Interviewer: The target is dihydrofolate reductase from Pseudomonas: MHNLCLIAAFGNNGQVGLNKQLPWDLPEELKHFKDTTLKSTVIMGRETFQSIGFPLPNRNNIVISSKLTYLPGVTIFRTLDDALESVKSHPRVFVIGGPSLWQEALDKADHLVLSEVNYDGEADVSLPESFFEGVRKDFVIKVVRHKPEFTATFWTRARPV

The starting minibinder is: MKLSIKEKYAIISVLNERLNELFEINEEIKESDPEFAEKIDREMEVLKKMYKKLYNELFAEME

Computed backbone of the complex, before any changes:
């Protein structure tokens, strides 16, 4: 499979969450996320699902959890590897969070869709520097789209040579 | 009133099906009838809140 993508939005210091929500309110970034993931498969951790609170409509929703066993509208796997094996033939697969799942998936991803939000405020959940080091090491930017309140960047895994 | 676990799952299943149906309608008419699309969005927000509440009752226990 060569269509695994990570999609993430983060602030200037890697901020991704505050009080179980996004630290910012950016409708155009949410629209970008929807437009990018619509009719695809999305994989998320249980905490991310709890933050969203419902299965994202018109997408195949997968939640990684060792505690959940059944939930209508969601397929549950105990590990990322089991989820990835199950969706091997799916044309578009996105890991949508949170930070530990993004970090785990980074070595397996073919593409990244990153929203760089101009935010310097408080957060209680952030992406670690090791994630950004991995991005810079293994991926190259293919497209940059500047928007008033965020910059969308599209990355593809660099070849070893 | 206290719903059984089985009743909560049944309601969640119905909420999920309705959310997908309303989402499809909204995407089809958003450009042609934005006032109606907004009414659908408001209905969807109520259903999302209900789903989240029932999910939290089932699974989001501190422990």
């Amino acid at each position: 499979m060569h269509n695994l993508c990570l999609i993430a939005a983060f602030g200037n210091n890697g901020q991704v969450g505050l009080n179980k929500q996004l630290p910012w309110d950016l409708p155009e970034e949410l629209k970008h996320f929807k437009d990018t993931t619509l009719k695809s498969t999305v994989i998320m951790g249980r905490e991310t699902f709890q933050s969203i609170g419902f299965p994202l409509p018109n997408r195949n929703n997968i939640v990684i959890s060792s505690k959940l066993t059944y939930l209508p509208g969601v397929t549950i796997f105990r590990t990322l590897d089991d989820a990835l094996e199950s969706v091997k033939s799916h044309p578009r697969v996105f890991v949508i969070g949170g930070p530990s799942l993004w970090q785990e998936a980074l070595d397996k991803a073919d593409h990244l869709v990153l929203s760089e939000v101009n935010y310097d405020g408080e957060a209680d959940v952030s992406l670690p520097e090791s994630f950004f080091e991995g991005v810079r090491k293994d991926f190259v930017i293919k497209v940059v789209r500047h928007k008033p309140e965020f910059t969308a960047t599209f990355w593809t895994r660099a070849r070893p040579v | 009133m206290k719903l059984s676990i089985k009743e909560k799952y049944a309601i969640i299943s119905v909420l999920n099906e309705r959310l997908n149906e309303l989402f499809e309608i909204n995407e089809e008419i958003k450009e042609s009838d934005p006032e109606f699309a907004e009414k659908i969005d408001r209905e969807m927000e109520v259903l999302k809140k209900m789903y989240k509440k029932l999910y939290n009752e089932l699974f989001a226990e501190m422990e």

Designer: All structures and binding effects here are computed estimates that only experiments could confirm.

Interviewer: Relative to the starting sequence, is the N56L variant predicted to bind more tightly or more loosely?

Designer: More tightly. Asn56, in the binder's second helix, only grazes the target's Gln50, whereas leucine rests against it. A nonpolar side chain probably suits the methylene groups of that glutamine. Although the binder's Ile12 loses touch with the target's Leu71, this variant becomes the parent sequence.

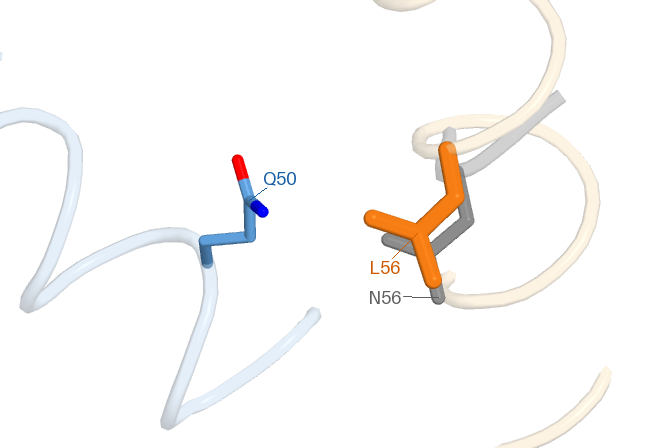
N56L beside the target's Gln50, with the old side chain gray, the new one orange and target residues blue. Each close-up shows one of several predicted models, with close polar atoms joined by dashes; the text follows the consensus of the predictions, so the two can differ.

Interviewer: Compare K52E with the parent sequence. Which has the higher predicted affinity?

Designer: The parent, by a wide margin. Lys52, also in the second helix, hydrogen-bonds to the backbone of the target's Ser51. Glutamate loses that bond, while keeping the packing and backbone hydrogen bond with the target's Gly53. A negative charge may sit badly near these backbone carbonyls.

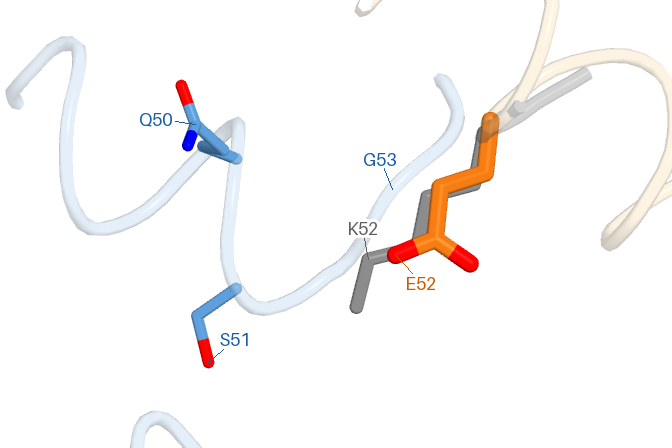
K52E with the target's Gln50, Ser51 and Gly53.

Interviewer: What does N20S do to complex formation?

Designer: It is predicted to disfavour it strongly. Asn20, in the binder's first helix, hydrogen-bonds to the backbone of the target's Asn58. Serine is polar too, but seems too short to make that bond and hardly reaches the residue.

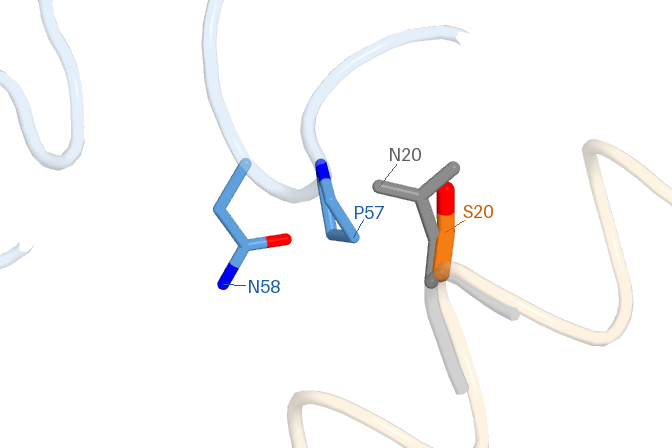
N20S with the target's Pro57 and Asn58.

Interviewer: Does predicted binding rise after F23Y/Y55F?

Designer: No, it falls. Position 23 in the first helix still lies against the target's Lys34, Leu38, Pro57 and Asn58, and position 55 in the second against its Phe49, Gln50, Leu68 and Leu71. One ring gains a hydroxyl and the other loses one, but the contacts don't explain the drop, and neither swap can be singled out.

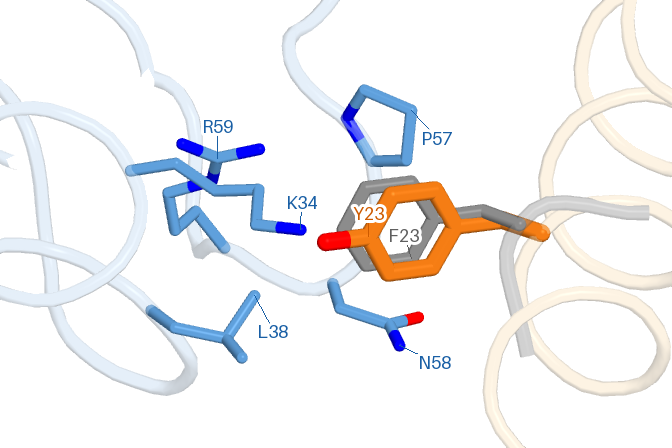
F23Y among the target's Lys34, Leu38, Pro57, Asn58 and Arg59.

Interviewer: Is K52Q expected to be a tighter or a looser binder than the parent sequence?

Designer: Looser. Glutamine keeps the contacts with the target's Gly53 and trades the hydrogen bond to its Ser51 backbone for one to its Gln50 backbone. The penalty is smaller than with glutamate, which fits the idea that negative charge adds a cost, but the new bond brings no net benefit.

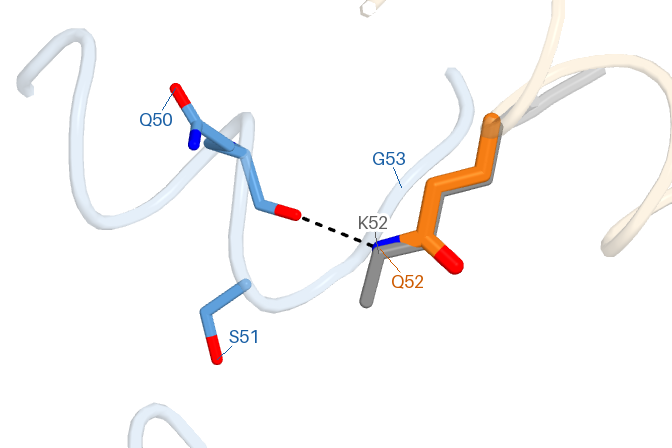
K52Q with the target's Gln50, Ser51 and Gly53.

Interviewer: Between K52S and the parent sequence, which is predicted to bind more tightly?

Designer: Neither; they look about equivalent. Serine also gives up the bond to the target's Ser51 and holds on to Gly53, so neither that bond nor the positive charge appears essential. The binder's Tyr51 picks up the target's Phe49 in all three variants at position 52, so that cannot explain their differences. Lys52 stays.

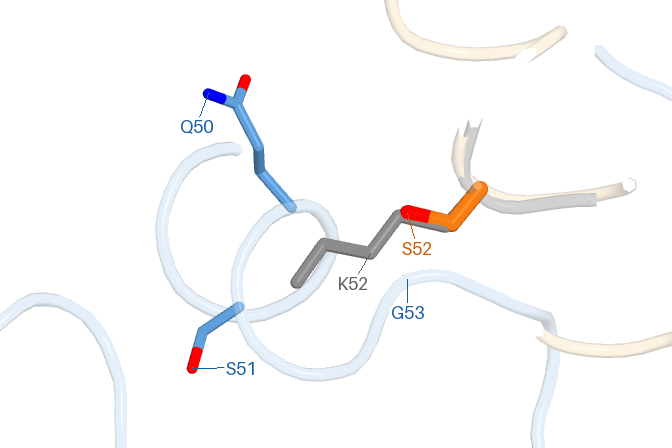
K52S with the target's Gln50, Ser51 and Gly53.

Interviewer: How should Y51M affect complex formation?

Designer: It is predicted to favour it. Tyr51, in the second helix, lies on the target's Gly53, Phe54 and Pro55 and hydrogen-bonds to its Pro72 backbone. Methionine keeps only Phe54 and Pro55, but the surroundings shift. The binder's Asn16, Leu19 and Tyr55 gain the target's Pro55, Pro57 and Phe54, respectively, while Ser13 slips from the target's Pro72 and Tyr55 from its Gln50 and Leu68. The flexible side chain may let both helices settle better on this nonpolar loop. This is the new parent sequence.

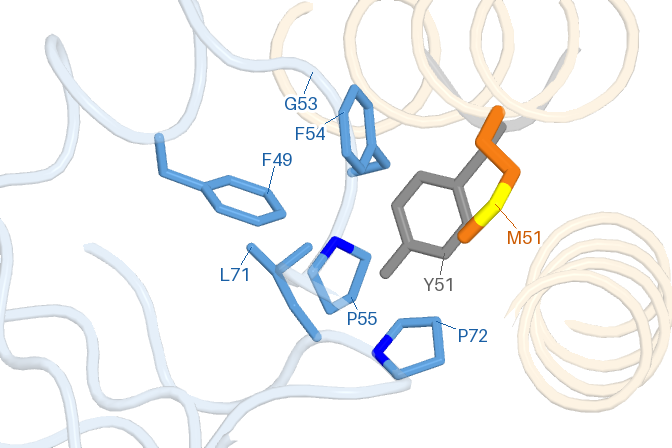
Y51M among the target's Phe49, Gly53, Phe54, Pro55, Leu71 and Pro72.

Interviewer: Does computed affinity go up with M51E/K52S?

Designer: No, it falls sharply. Glu51 retains the target's Phe54 but loses Pro55, and Ser52 stays on Gly53 without the bond to Ser51. The binder's Leu19 and Asn20 also leave the target's Pro57, and Tyr55 leaves its Pro72. Since K52S was tolerated in the earlier parent, I suspect the carboxylate against a nonpolar surface, though M51E has no variant of its own.

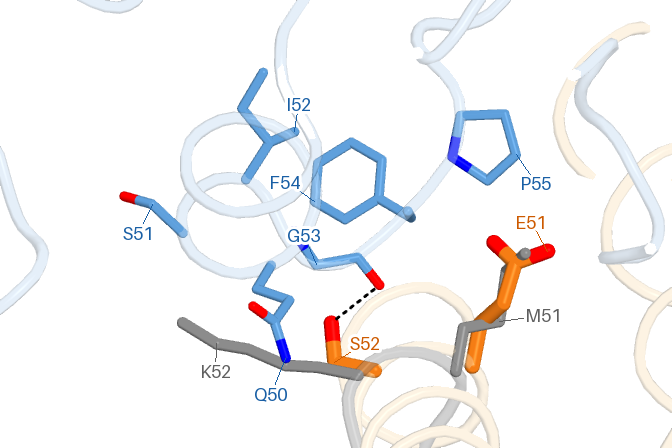
M51E/K52S beside the target's Gln50, Ser51, Ile52, Gly53, Phe54 and Pro55.

Interviewer: Is predicted binding tighter or looser with E24Y?

Designer: Neither; it roughly matches the parent sequence. Glu24, in the first helix, only brushes the target's Asn58 in this parent, and tyrosine finds no lasting partner. There seems to be little to lose here, and the swap is not kept.

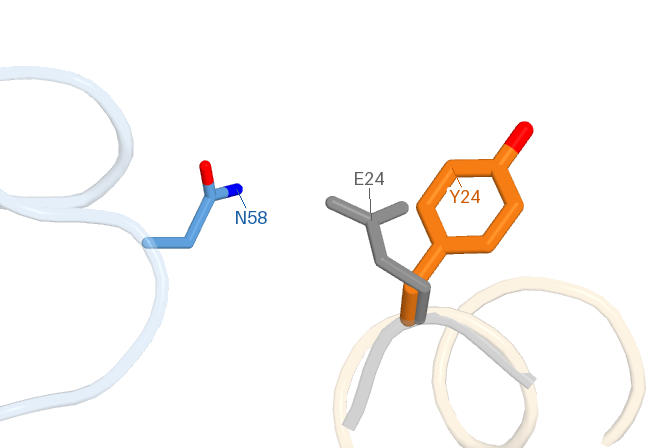
E24Y near the target's Asn58.

Interviewer: Which should bind more tightly, K30Y or the parent sequence?

Designer: They are predicted to be about level. Lys30, in the first helix, sits near the target's Lys34, another positive charge. Tyrosine removes that pairing but makes no stable contact. Any repulsion is probably weak, so Lys30 remains.

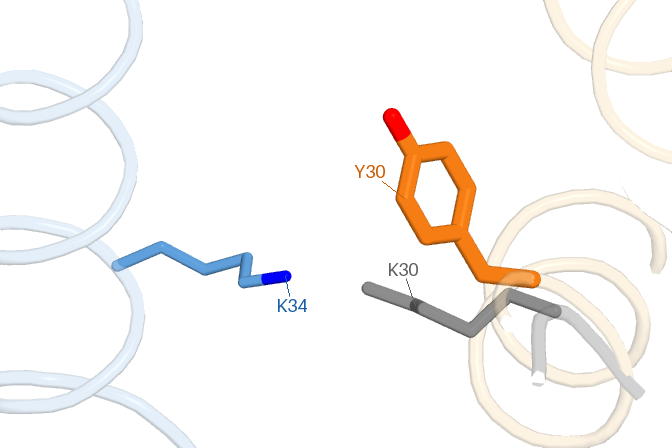
K30Y near the target's Lys34.

Interviewer: What is the outlook for complex formation with N20L?

Designer: It is predicted to be disfavoured. In this parent, Asn20 rests on the target's Pro57 as well as bonding to its Asn58 backbone. Leucine is similar in size but has no side-chain hydrogen-bonding group, and it merely skims both. The binder's Tyr55 also loses the target's Pro72. Together with serine, this suggests that the position needs both reach and polarity.

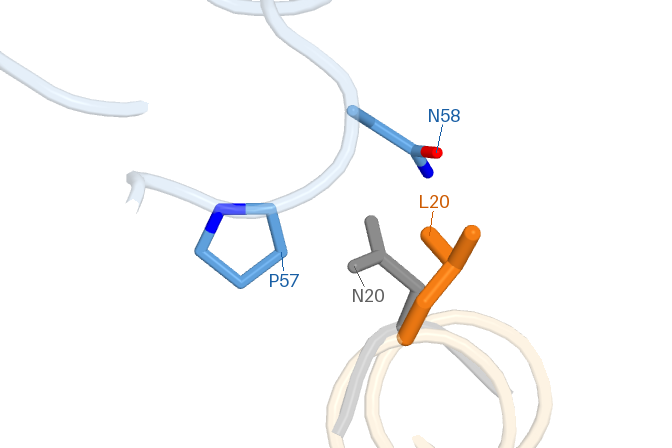
N20L with the target's Pro57 and Asn58.

Interviewer: Does E63T raise predicted binding?

Designer: No, it stays about flat. Glu63, the binder's last residue, forms a salt bridge with the target's Arg46. Threonine loses it, while the binder's Glu24 gains contact with the target's Asn58. An ion pair at a presumably mobile chain end may be worth little. The parent sequence is unchanged.

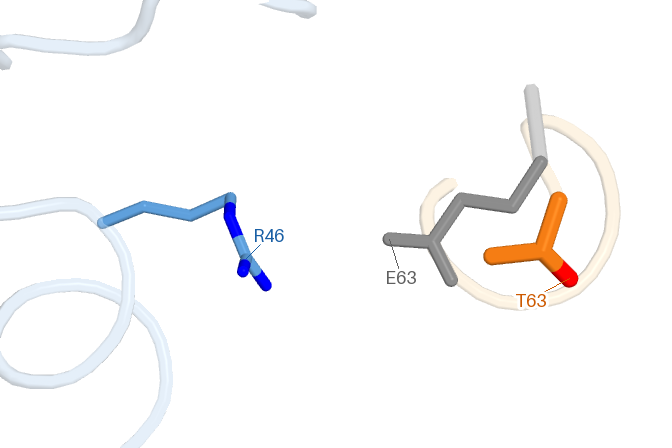
E63T near the target's Arg46.

Interviewer: Next to the parent sequence, is F23R modelled as tighter or looser?

Designer: Much looser. Arginine covers the same target residues as Phe23, namely Lys34, Leu38, Pro57 and Asn58, but brings a positive charge close to the target's Lys34 and Arg59. Repulsion is the likely cause. The binder's Asn16 also comes away from the target's Pro55.

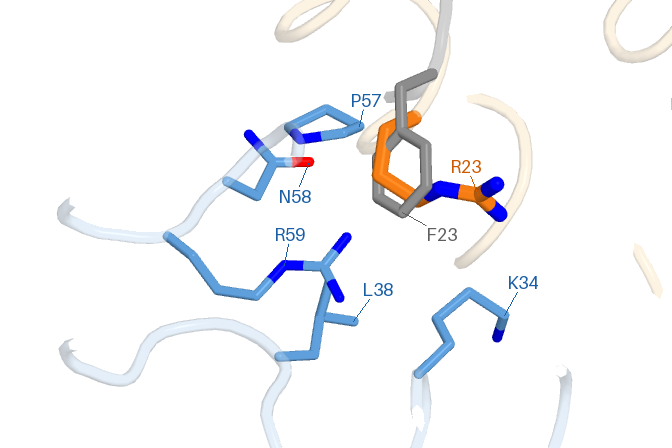
F23R among the target's Lys34, Leu38, Pro57, Asn58 and Arg59.

Interviewer: Set I12L against the parent sequence. Which has the better predicted affinity?

Designer: Neither stands out. Both side chains reach from the first helix to the target's Pro72, which seems to accept either shape. The binder's Leu56 regains the target's Gln50, having drifted from it in this parent, while Tyr55 loses Pro72. Ile12 is retained.

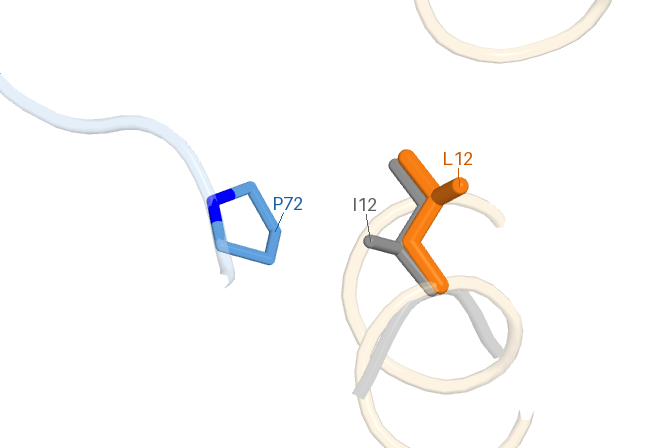
I12L against the target's Pro72.

Interviewer: What should F23S/K30M do to complex formation?

Designer: It is predicted to leave it largely unaffected. Ser23 gives up the target's Lys34 and Leu38, keeps Pro57 and hydrogen-bonds to Asn58. Met30 removes the like charge near Lys34, and the binder's Glu27 gains contact with Leu38. These changes may offset one another, so the ring is dispensable in this combination, though perhaps not alone. Neither swap is carried forward.

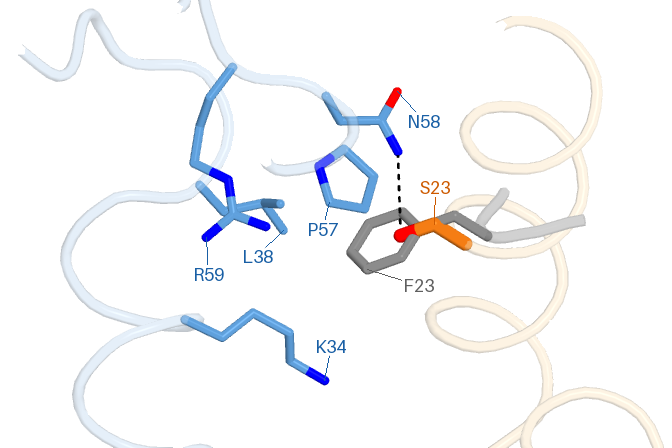
F23S among the target's Lys34, Leu38, Pro57, Asn58 and Arg59.

Interviewer: Is binding computed to rise after N16M?

Designer: No, it falls. Asn16, in the first helix, lies against the target's Pro55. Methionine keeps that contact and extends to the target's Gly73, so the contacts offer no clear reason for the loss. Touching more of the target does not guarantee a better fit.

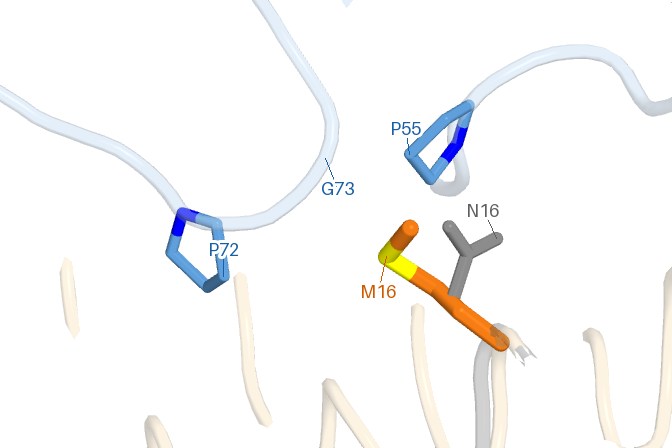
N16M with the target's Pro55, Pro72 and Gly73.

Interviewer: Is Y9A/S13L predicted to be a tighter or a looser binder than the parent sequence?

Designer: Tighter. In the first helix, Ala9 gives up tyrosine's contact with the target's Tyr70 but keeps Pro72, and Leu13 sits against Pro72 where serine scarcely reached. The binder's Leu56, Leu58 and Met62 also gain the target's Gln50, Pro72 and Leu68, respectively. Moving bulk one turn along the helix may enclose the proline better, but the credit belongs to the pair, and both swaps are kept.

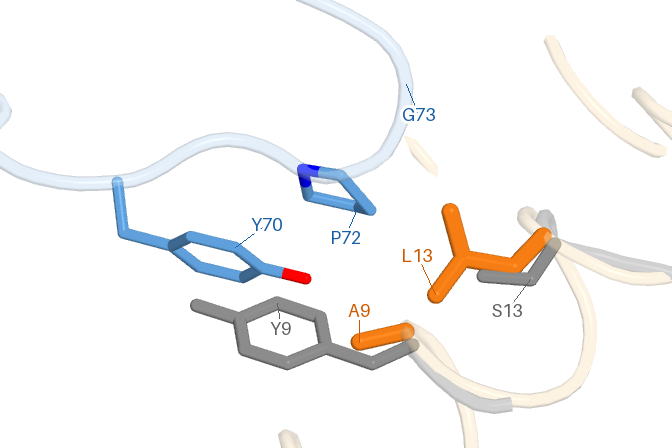
Y9A/S13L beside the target's Tyr70, Pro72 and Gly73.

Interviewer: Which design is best overall?

Designer: The one carrying Y9A/S13L/Y51M/N56L. It has a confidently modelled interface and is predicted to bind far better than the starting sequence.

Its sequence is: MKLSIKEKAAIILVLNERLNELFEINEEIKESDPEFAEKIDREMEVLKKMMKKLYLELFAEME

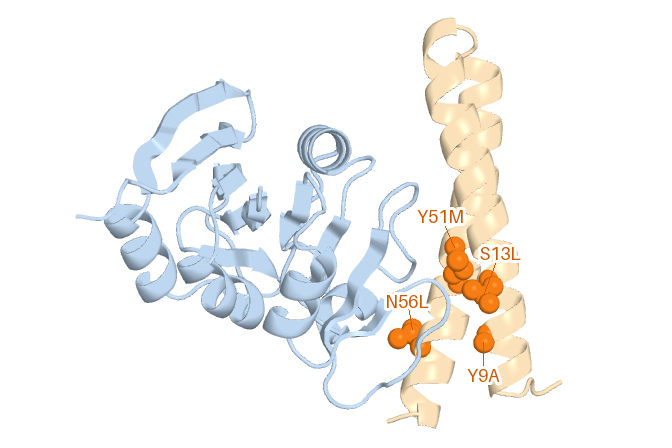
The final complex, with the target pale blue, the binder pale orange and side chains that differ from the start as orange spheres.

Interviewer: What does this target want from a binder?

Designer: The predictions favour nonpolar cover for its loops. The binder's Ala9, Ile12, Leu13, Tyr55 and Leu58 surround the target's Pro72, while Leu19, Met51 and Tyr55 meet its Phe54. At position 51, flexible methionine does better than tyrosine. Further along, the binder's Leu56 and Phe59 lie on the target's Gln50, and Phe59 and Met62 on its Leu68, though positions 59 and 62 are never varied.

Among the polar positions, the predictions favour asparagine at binder position 20, where it bonds to the target's Asn58 backbone, asparagine over methionine at 16, and lysine or serine at 52. Phenylalanine suits position 23, with Glu27 nearby pairing with the target's Lys34. The binder's positions 24, 30 and 63 appear tolerant.

The predictions argue against positive charge at binder position 23, next to the target's Lys34 and Arg59, against serine or leucine at 20, and against glutamate or glutamine at 52. Glutamate at 51, facing the target's Phe54, is probably best avoided too.